Nanobody mutations against a deoxyribose-phosphate aldolase-like protein

A histidine near the end of a helix was the most distinctive residue of the site on this target, a deoxyribose-phosphate aldolase-like protein. Its ring offered both a packing surface and hydrogen-bonding groups, with an aspartate next to it and a tyrosine on another helix nearby. Every structure here was predicted, and every statement about binding was inferred from those models rather than measured.

Target sequence: MKLNKYIDHTLLKPEATATDIEKLCLEAKQYEFASVCVNPTYVSLAYELLQDTNVNVCVVVGFPLGANITETKIMEITNALHDGASEIDMVMNISQFKSNNYDLVADEMRACKKAAGEAVVKVYHITTRILLTLFYQHNRKLANTPNFINTPSYSLSTLP

Starting nanobody (VHH): QVQLVESGGGLVQAGGSLRLSCAASGRSLRNHVMAWFRQAPGKEREFVAAVNWVRVTEYADSVKGRFTISRDNAKNTVFLQMNSLKPEDTAVYYCAAMRGPLRDMRPEDAAYWGQGTQVTVSS

Predicted structure:
Amino acid sequence: MKLNKYIDHTLLKPEATATDIEKLCLEAKQYEFASVCVNPTYVSLAYELLQDTNVNVCVVVGFPLGANITETKIMEITNALHDGASEIDMVMNISQFKSNNYDLVADEMRACKKAAGEAVVKVYHITTRILLTLFYQHNRKLANTPNFINTPSYSLSTLP
Amino acid sequence: QVQLVESGGGLVQAGGSLRLSCAASGRSLRNHVMAWFRQAPGKEREFVAAVNWVRVTEYADSVKGRFTISRDNAKNTVFLQMNSLKPEDTAVYYCAAMRGPLRDMRPEDAAYWGQGTQVTVSS
């Protein structure tokens, strides 16, 4: 089993340029990584560079704070899917979770997963362990859909 | 090399249904948008429907609600279910694998074309 097939080659720095994304995509293609992970503005560029390869395009949604309203996250998802993304790395609403608004967080995750359709959805947040426990207890349907996958690790240095 | 082969065309009365198939062979097209276009005599080739690798779809306004595009990636096959057919749907229907994402589907953006299958809707 090749370990390179489990790597999400990521560039999310706010100052990243198109040239940096081209290098990211060439590296992912050369080493046959599973995906590249980019900000929404670079999804179409990454897709055009990688569409003839087995490397998937992953986009971040609600990144980095998770604080965008649900409708904005849904629009990011739908636009990214049209632009060439096949994987979604979303940040849940951490503030609403810490405010004990667990039903609102669960409702948002369900709406975003529905908007993602057949795309792979991965969730990133500082309190992933706690939220996954609550999701499995409250949202078994969400955890059982074919689009839900355990989140690969990001470097925590990419969050404020 | 990539080949796209359409089938399922034919003659049908208005109000009827047809199901077109497009079998792809050669190279994997898993990351391509797959689309159907059609061309009536004396007209330009026009977009009908498209589906991407995660089954997001787009339709021309003239066929929304009547046509359904789908894909089976395991069989490398794309389908077009055409219901409530009208004489205006009479055309040669072409399968295409598109270059680029699911936006503004134009014939010049196709990387590969099928040979076409005739659909004729009689009144």

Numbering ran sequentially along each chain, not by an antibody scheme. At the start, the binder's CDR1 lay against target Tyr47 and the loop from Gln51 to Asn54. CDR2 covered the target's Leu81 to Ser86 stretch and reached Glu118, while CDR3 met target Tyr47, Gln51, His82 and Asp83. Each candidate was made from the best design so far and compared with it.

R55L+G100T left predicted affinity about the same. In CDR2, Arg55 had formed a salt bridge with target Glu118, whereas leucine only rested against that residue. In CDR3, the Gly100 backbone had hydrogen-bonded to target Tyr47 and Gln51, and threonine merely grazed Tyr47. These polar contacts seemed dispensable here, although the mutations could have offset each other. Neither was kept.

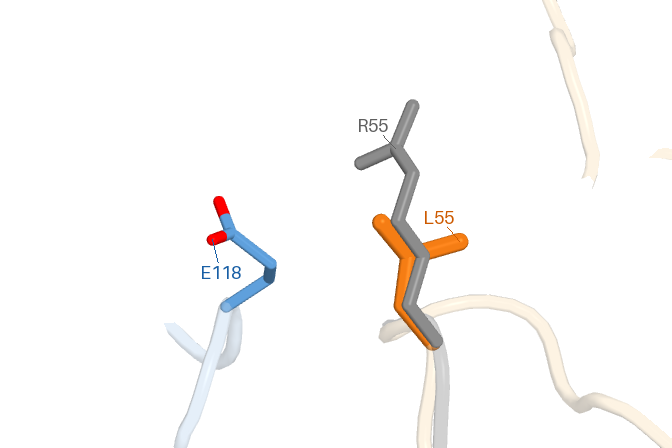
R55L beside target Glu118, with the old side chain in gray, the new one in orange and the target in blue. The close-ups each come from a single predicted structure, whose polar contacts are dashed; the description keeps to bonds found in a majority of the models.

R103T was computed to be strongly unfavorable. Arg103 in CDR3 had formed a salt bridge with target Asp83, and with threonine the binder could no longer be placed reliably. A short, neutral side chain has neither arginine's reach nor its charge, which suggested that this ion pair anchored the loop.

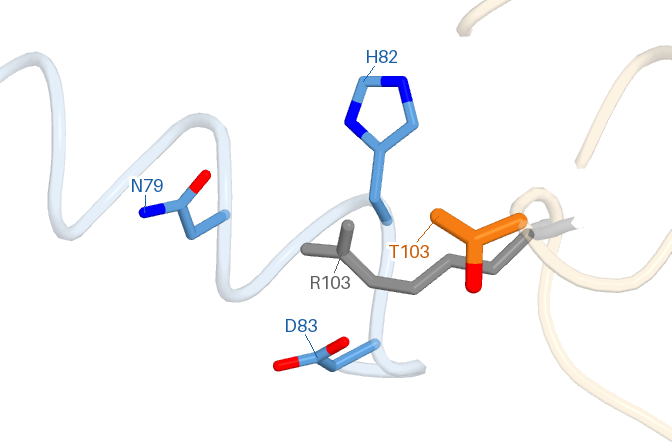
R103T laid onto the earlier design's pose, with target Asn79, His82 and Asp83.

With L102F, predicted affinity was essentially unchanged, and leucine stayed. Both residues at this CDR3 position leaned on target His82 and made a backbone-to-backbone hydrogen bond with it. The aromatic ring apparently fitted without adding anything useful.

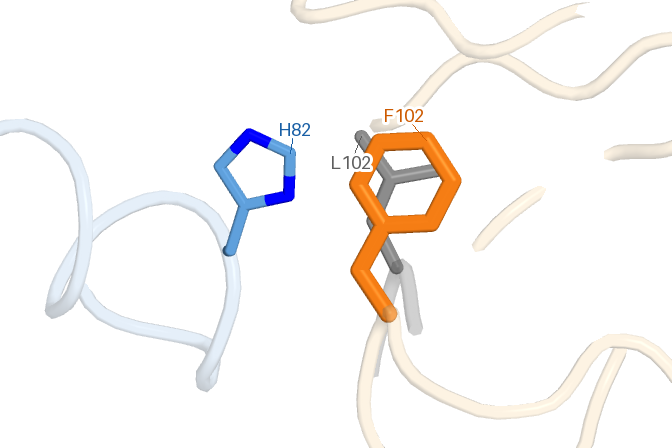
L102F beside target His82.

For W53Y+R103D, predicted affinity fell steeply. Trp53 in CDR2 had lain against target Tyr47, Gly84 and Ser86 and hydrogen-bonded to the Ala85 backbone, but the candidate had no dependable binding geometry. Aspartate in place of binder Arg103 would put a negative charge opposite target Asp83. Given R103T, that could have been enough, so the tyrosine's effect remained unknown.

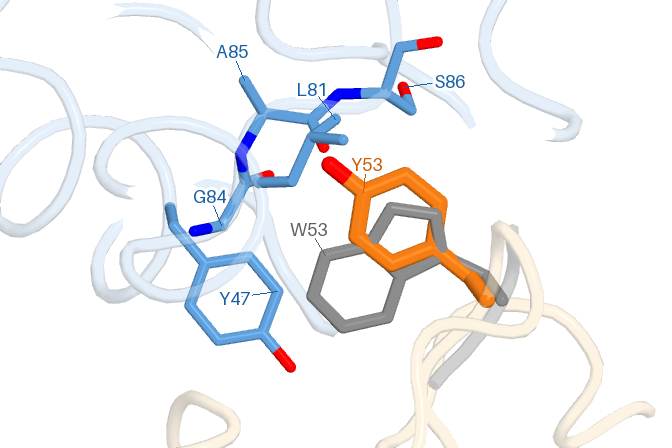
W53Y laid onto the earlier design's pose, with target Tyr47, Leu81, Gly84, Ala85 and Ser86.

H32W+R55G+V56M was computed to be favorable and became the best design so far. In CDR1, His32 had hydrogen-bonded to target Asp52, whereas the broader tryptophan lay against Gln51 and bonded to its backbone. In CDR2, Gly55 gave up the salt bridge to target Glu118, and the long, flexible Met56 extended valine's packing on target Leu81 and His82 to Thr78.

Elsewhere, binder Val54 met target Leu81 and binder Arg99 paired with target Asp52. Binder Asn31 lost contact with target Gln51 and Thr53, and binder Glu58 lost its hydrogen bond to target His82. Added packing may have outweighed these losses, but no single mutation could be credited.

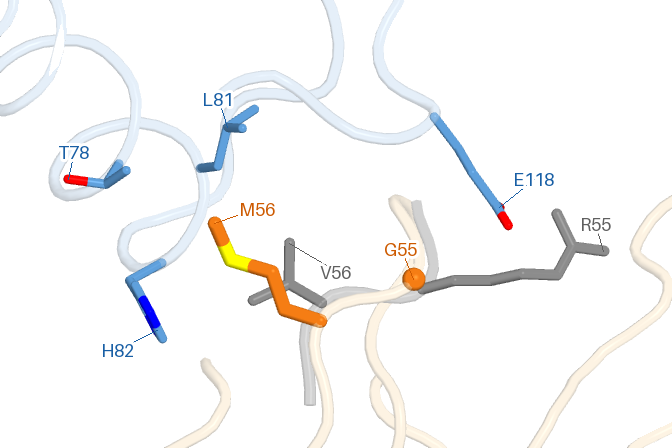
V56M and R55G with target Thr78, Leu81, His82 and Glu118.

N31K made no appreciable difference to predicted affinity. This CDR1 position kept its backbone hydrogen bond to target Tyr47, and lysine added bonds to the target backbone at Thr53 and Val55. Binder Glu58 and Leu102 also regained contacts with target His82. The additions did not translate into a computed gain, and the mutation was not adopted.

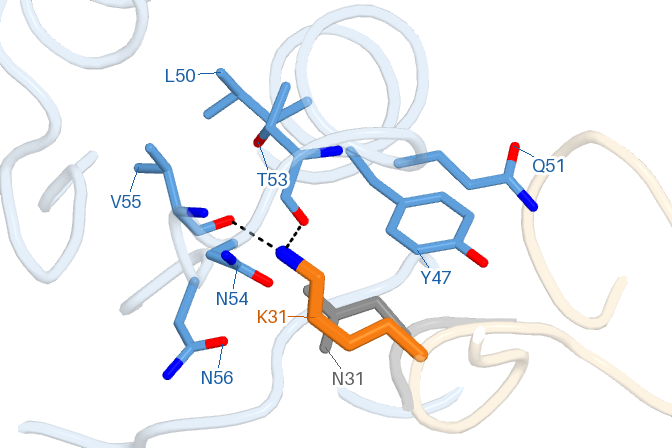
N31K with target Tyr47, Gln51, Thr53, Val55 and their neighbours.

Predicted affinity fell with G100R. The binder's Gly100 backbone had hydrogen-bonded to target Gln51, while arginine only brushed target Tyr47. Binder Arg99 traded its salt bridge with target Asp52 for contacts with Tyr47 and Gln51, and binder Trp32 and Met98 each lost a contact with that glutamine. In this setting, the bulky side chain seemed to rearrange its neighbours without finding a partner.

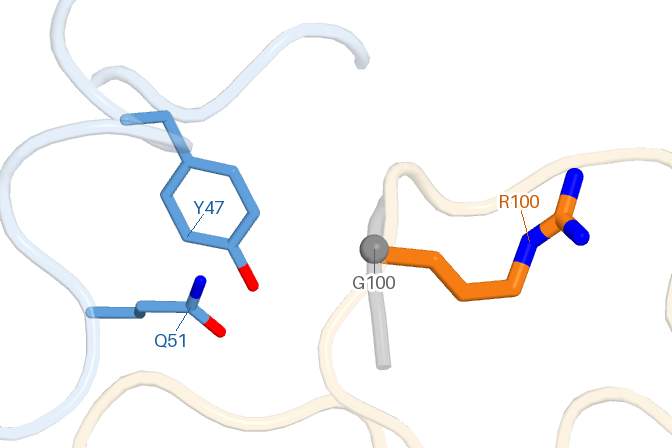
G100R with target Tyr47 and Gln51.

W53F+V54T raised predicted affinity, and both CDR2 mutations were carried forward. Phe53 stayed against target Tyr47 and Ser86 but, in this model, lacked tryptophan's contacts with Gly84 and Ala85. Val54 had touched target Leu81 and Ala119, whereas threonine sat against Ser86, plausibly a good neighbour for a small polar residue. Binder Asn31 regained its bond to target Thr53, binder Glu58 engaged target His82, and binder Met56 left target Thr78. The pair may have let the loops settle better, though their contributions were not separated.

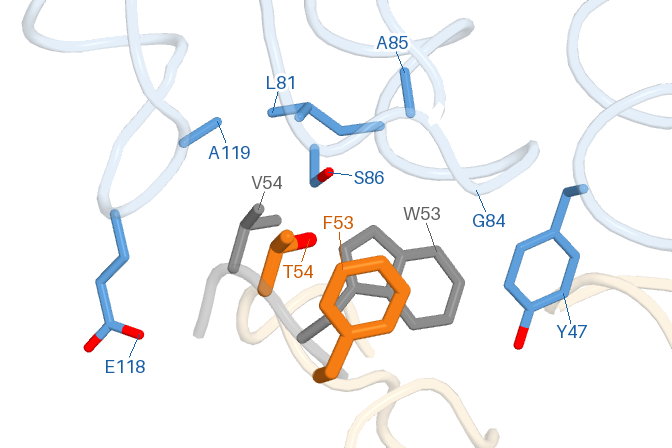
W53F and V54T with target residues including Tyr47, Leu81, Ser86 and Ala119.

L102V was computed to be highly unfavorable. Valine kept the packing and the backbone-to-backbone bond with target His82, losing only a further hydrogen bond from the binder backbone to that residue. The contacts hardly explained so large a drop. Since phenylalanine had been tolerated, valine may have been too short, or its branching too close to the backbone.

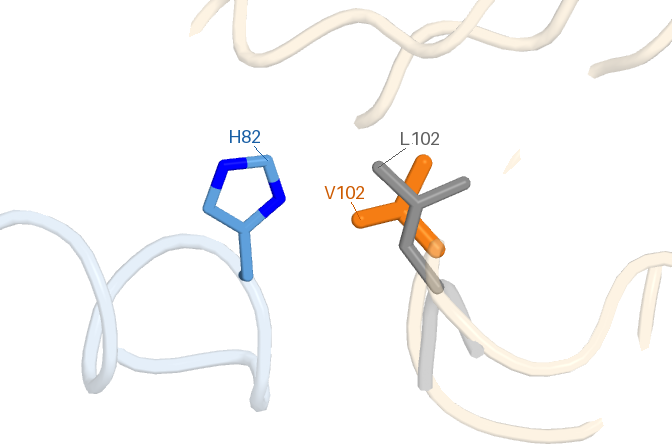
L102V beside target His82.

N52M+F53V+G100R was computed to be roughly neutral and was not kept. In CDR2, Met52 exchanged asparagine's bond to the target Leu81 backbone for packing against His82, and Val53 touched target Tyr47 and Gly84 instead of Tyr47 and Ser86. Binder Arg100 lost glycine's bond to target Gln51 but now lay against the acidic Glu48. Among other shifts, binder Val33 reached target Tyr47, and binder Leu102 lost its backbone pairing with target His82. G100R alone had been unfavorable in an earlier design, so the altered surroundings may have compensated for it.

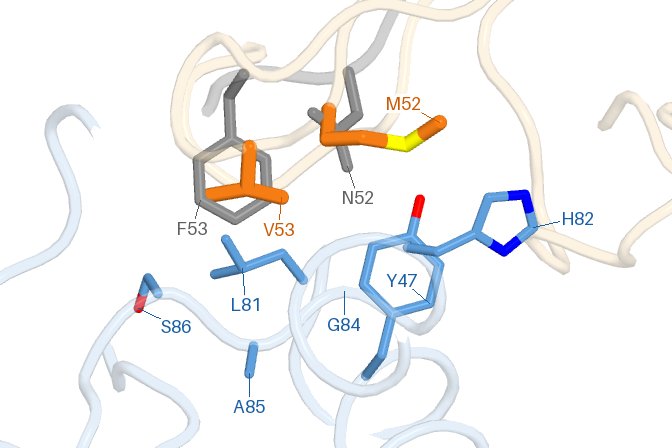
F53V and N52M with target residues including Tyr47, Leu81, His82 and Gly84.

G100F+L102Q brought a large fall in predicted affinity, and no convincing complex emerged. Binder Gly100 had bonded to target Gln51, and binder Leu102 had held target His82 through both backbone and side chain. Bulk at the first position, polarity at the second, or both could have dislodged CDR3.

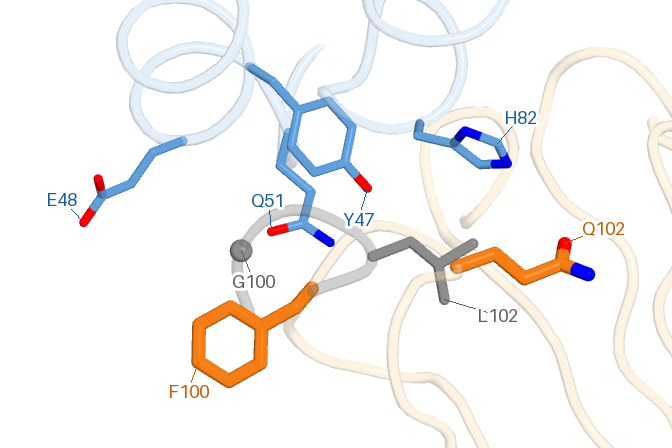
G100F and L102Q with target Tyr47, Glu48, Gln51 and His82.

When N31K was tried on the design carrying W53F+V54T, predicted affinity rose, giving a new best design so far. Asn31 had bonded to target Tyr47 and the Thr53 backbone and rested against Gln51. Lysine gave up that packing, kept the bonds and also reached the target Val55 backbone, as suits a long side chain whose amine can donate to exposed carbonyls. Binder Trp32 gained packing and a hydrogen bond with target Asp52, while binder Arg30 and Met98 lost bonds to target Asn56 and Gln51, respectively. Lysine had made the same contacts when it was neutral, so its value probably depended on the surrounding interface.

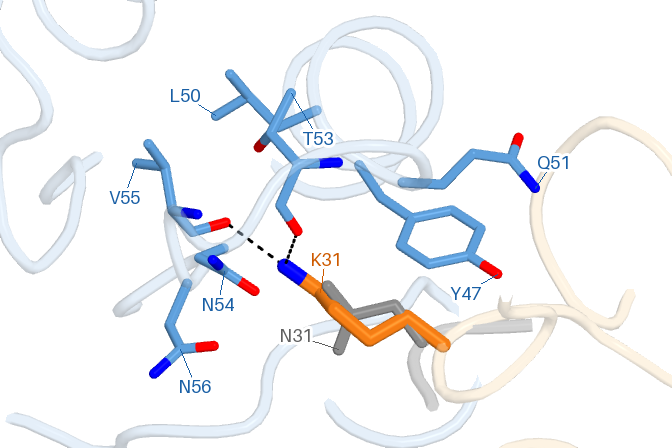
N31K with target residues including Tyr47, Thr53, Val55 and Asn56.

M56E+E58S+G100M was computed to be very unfavorable, leaving the binder's position uncertain. In CDR2, Met56 had covered target Leu81 and His82, and Glu58 had hydrogen-bonded to that histidine. A charge beside the leucine and a serine too short to reach the histidine were both plausible costs. So was replacing binder Gly100, whose backbone had bonded to target Gln51.

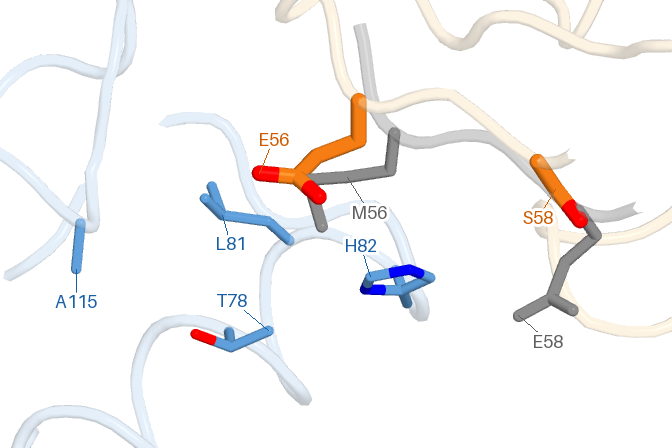
M56E and E58S with target Thr78, Leu81, His82 and Ala115.

P101V lowered predicted affinity. Pro101 in CDR3 had nestled among target Ser44, Tyr47, Glu48 and Asp83. Valine kept all but the Glu48 contact, and a new bond from binder Thr54 to the target Leu81 backbone did not make up the difference. Proline's ring probably provided both a compact fit and a backbone restraint that valine lacked.

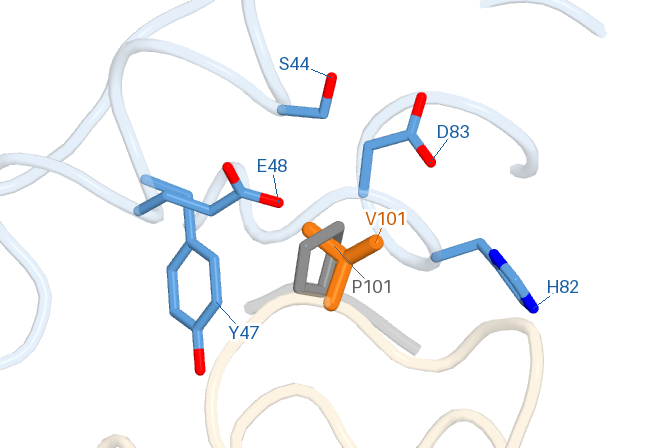
P101V with target Ser44, Tyr47, Glu48, His82 and Asp83.

Predicted affinity fell sharply for G100F+L102R+R103L, which yielded no trustworthy arrangement of the two chains. The original CDR3 residues had engaged target Gln51, His82 and Asp83, respectively. Losing the Asp83 salt bridge may have sufficed, and an arginine one position earlier in the binder did not rescue this combination.

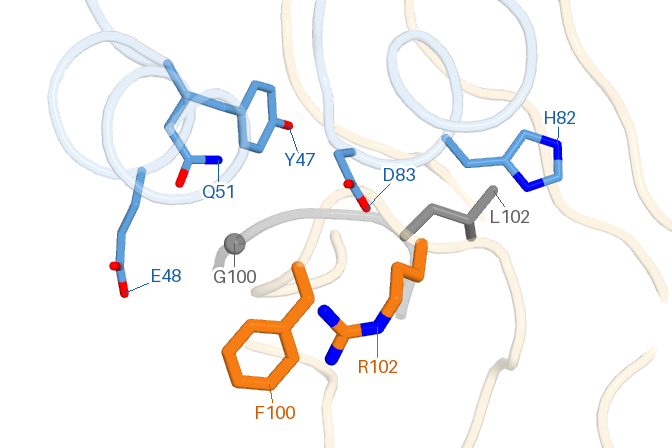
L102R and G100F with target Tyr47, Glu48, Gln51, His82 and Asp83.

R99P+P101L+L102N was computed to be severely unfavorable, with no reliable placement on the target. Binder Arg99 had only skimmed target Gln51, but binder Pro101 had sat against target Tyr47 and Asp83, and binder Leu102 against target His82. Moving the proline likely reshaped CDR3, while asparagine offered less nonpolar surface than leucine. These effects could not be told apart.

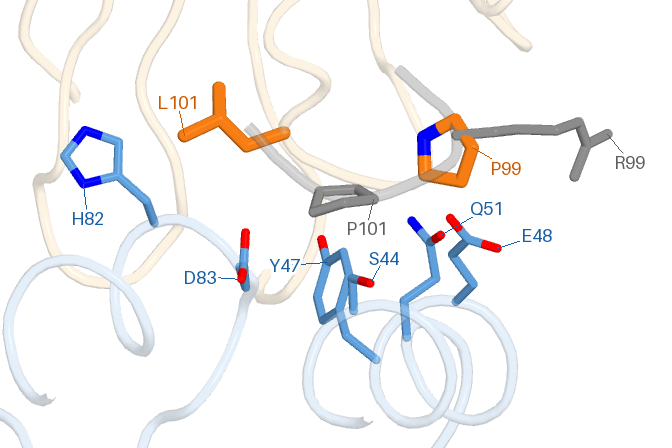
P101L and R99P laid onto the earlier design's pose, with target Ser44, Tyr47, Glu48, Gln51, His82 and Asp83.

With R30G+G100S+P101I, predicted affinity fell a long way. In CDR1, Gly30 lost arginine's faint contact with target Asn54, which binder Lys31 now engaged. In CDR3, Ser100 lost the bond to target Gln51 and scarcely reached Tyr47, while Ile101, like valine before it, missed target Glu48. The CDR3 mutations seemed the likelier cause, although none was isolated.

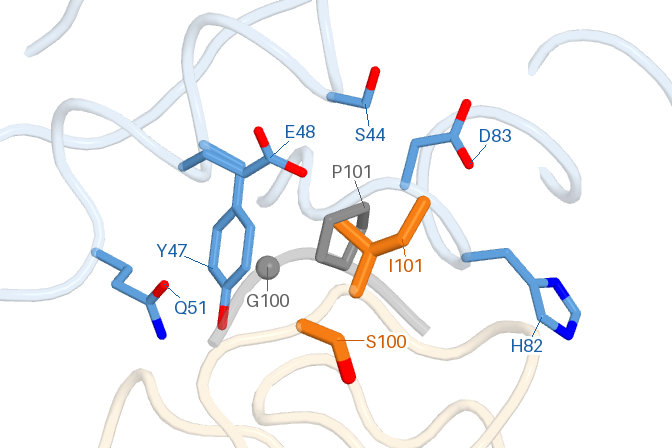
P101I and G100S with target Ser44, Tyr47, Glu48, Gln51, His82 and Asp83.

R27L+F53Y+P101L was computed to be strongly unfavorable, and the complex could not be modelled with confidence. Leucine removed the charge with which Arg27 in CDR1 had paired with target Asp52. Binder Tyr53 added a hydroxyl to a ring that had lain against target Tyr47, Gly84 and Ser86, and binder Leu101 replaced the closely fitted proline. Any of these could have contributed.

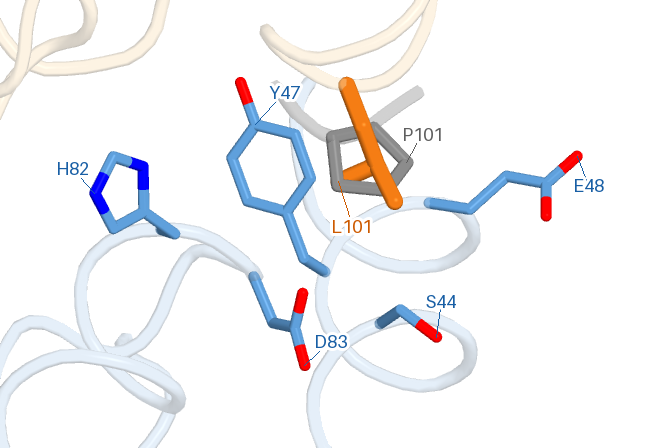
P101L with target Ser44, Tyr47, Glu48, His82 and Asp83.

The best design overall carried N31K+H32W+W53F+V54T+R55G+V56M. Its predicted affinity was far above that of the start, and its interface was modelled with moderate confidence.

Final sequence: QVQLVESGGGLVQAGGSLRLSCAASGRSLRKWVMAWFRQAPGKEREFVAAVNFTGMTEYADSVKGRFTISRDNAKNTVFLQMNSLKPEDTAVYYCAAMRGPLRDMRPEDAAYWGQGTQVTVSS

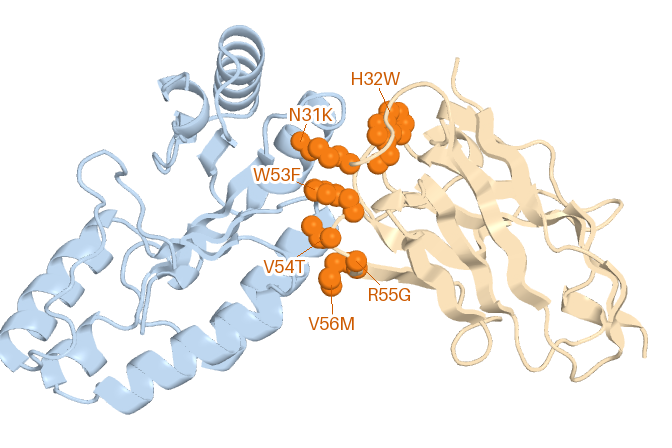
The whole final complex, with the target in pale blue, the binder in pale orange and the side chains that differ from the start as orange spheres.

Taken together, the predictions favored an unchanged CDR3 core. That meant a long, positive side chain at binder position 103 for target Asp83, leucine or phenylalanine at 102 against target His82, and proline at 101 among target Ser44, Tyr47, Glu48 and Asp83. Glycine was the safest choice at binder position 100, although threonine and arginine were tolerated in particular combinations.

The computed gains came from CDR1 and CDR2, mostly as groups of mutations. In CDR1, the predictions favored Lys31 donating hydrogen bonds to the target backbone at Thr53 and Val55, once Phe53 and Thr54 were in the binder, and Trp32 lying over target Gln51 and Asp52. In CDR2, they favored the nonpolar Phe53 against target Tyr47, the small Thr54 beside target Ser86, and the flexible, hydrophobic Met56 over target Leu81 and His82. Binder Arg27, Asn52 and Glu58 remained as polar partners for target Asp52, Leu81 and His82, respectively, while a salt bridge to target Glu118 was not needed. The changes to avoid, by these predictions, were removing the binder's positive charge at 103, shortening 102 to valine and replacing Pro101, with polar residues at 102 and tyrosine at 53 suspect only from combinations.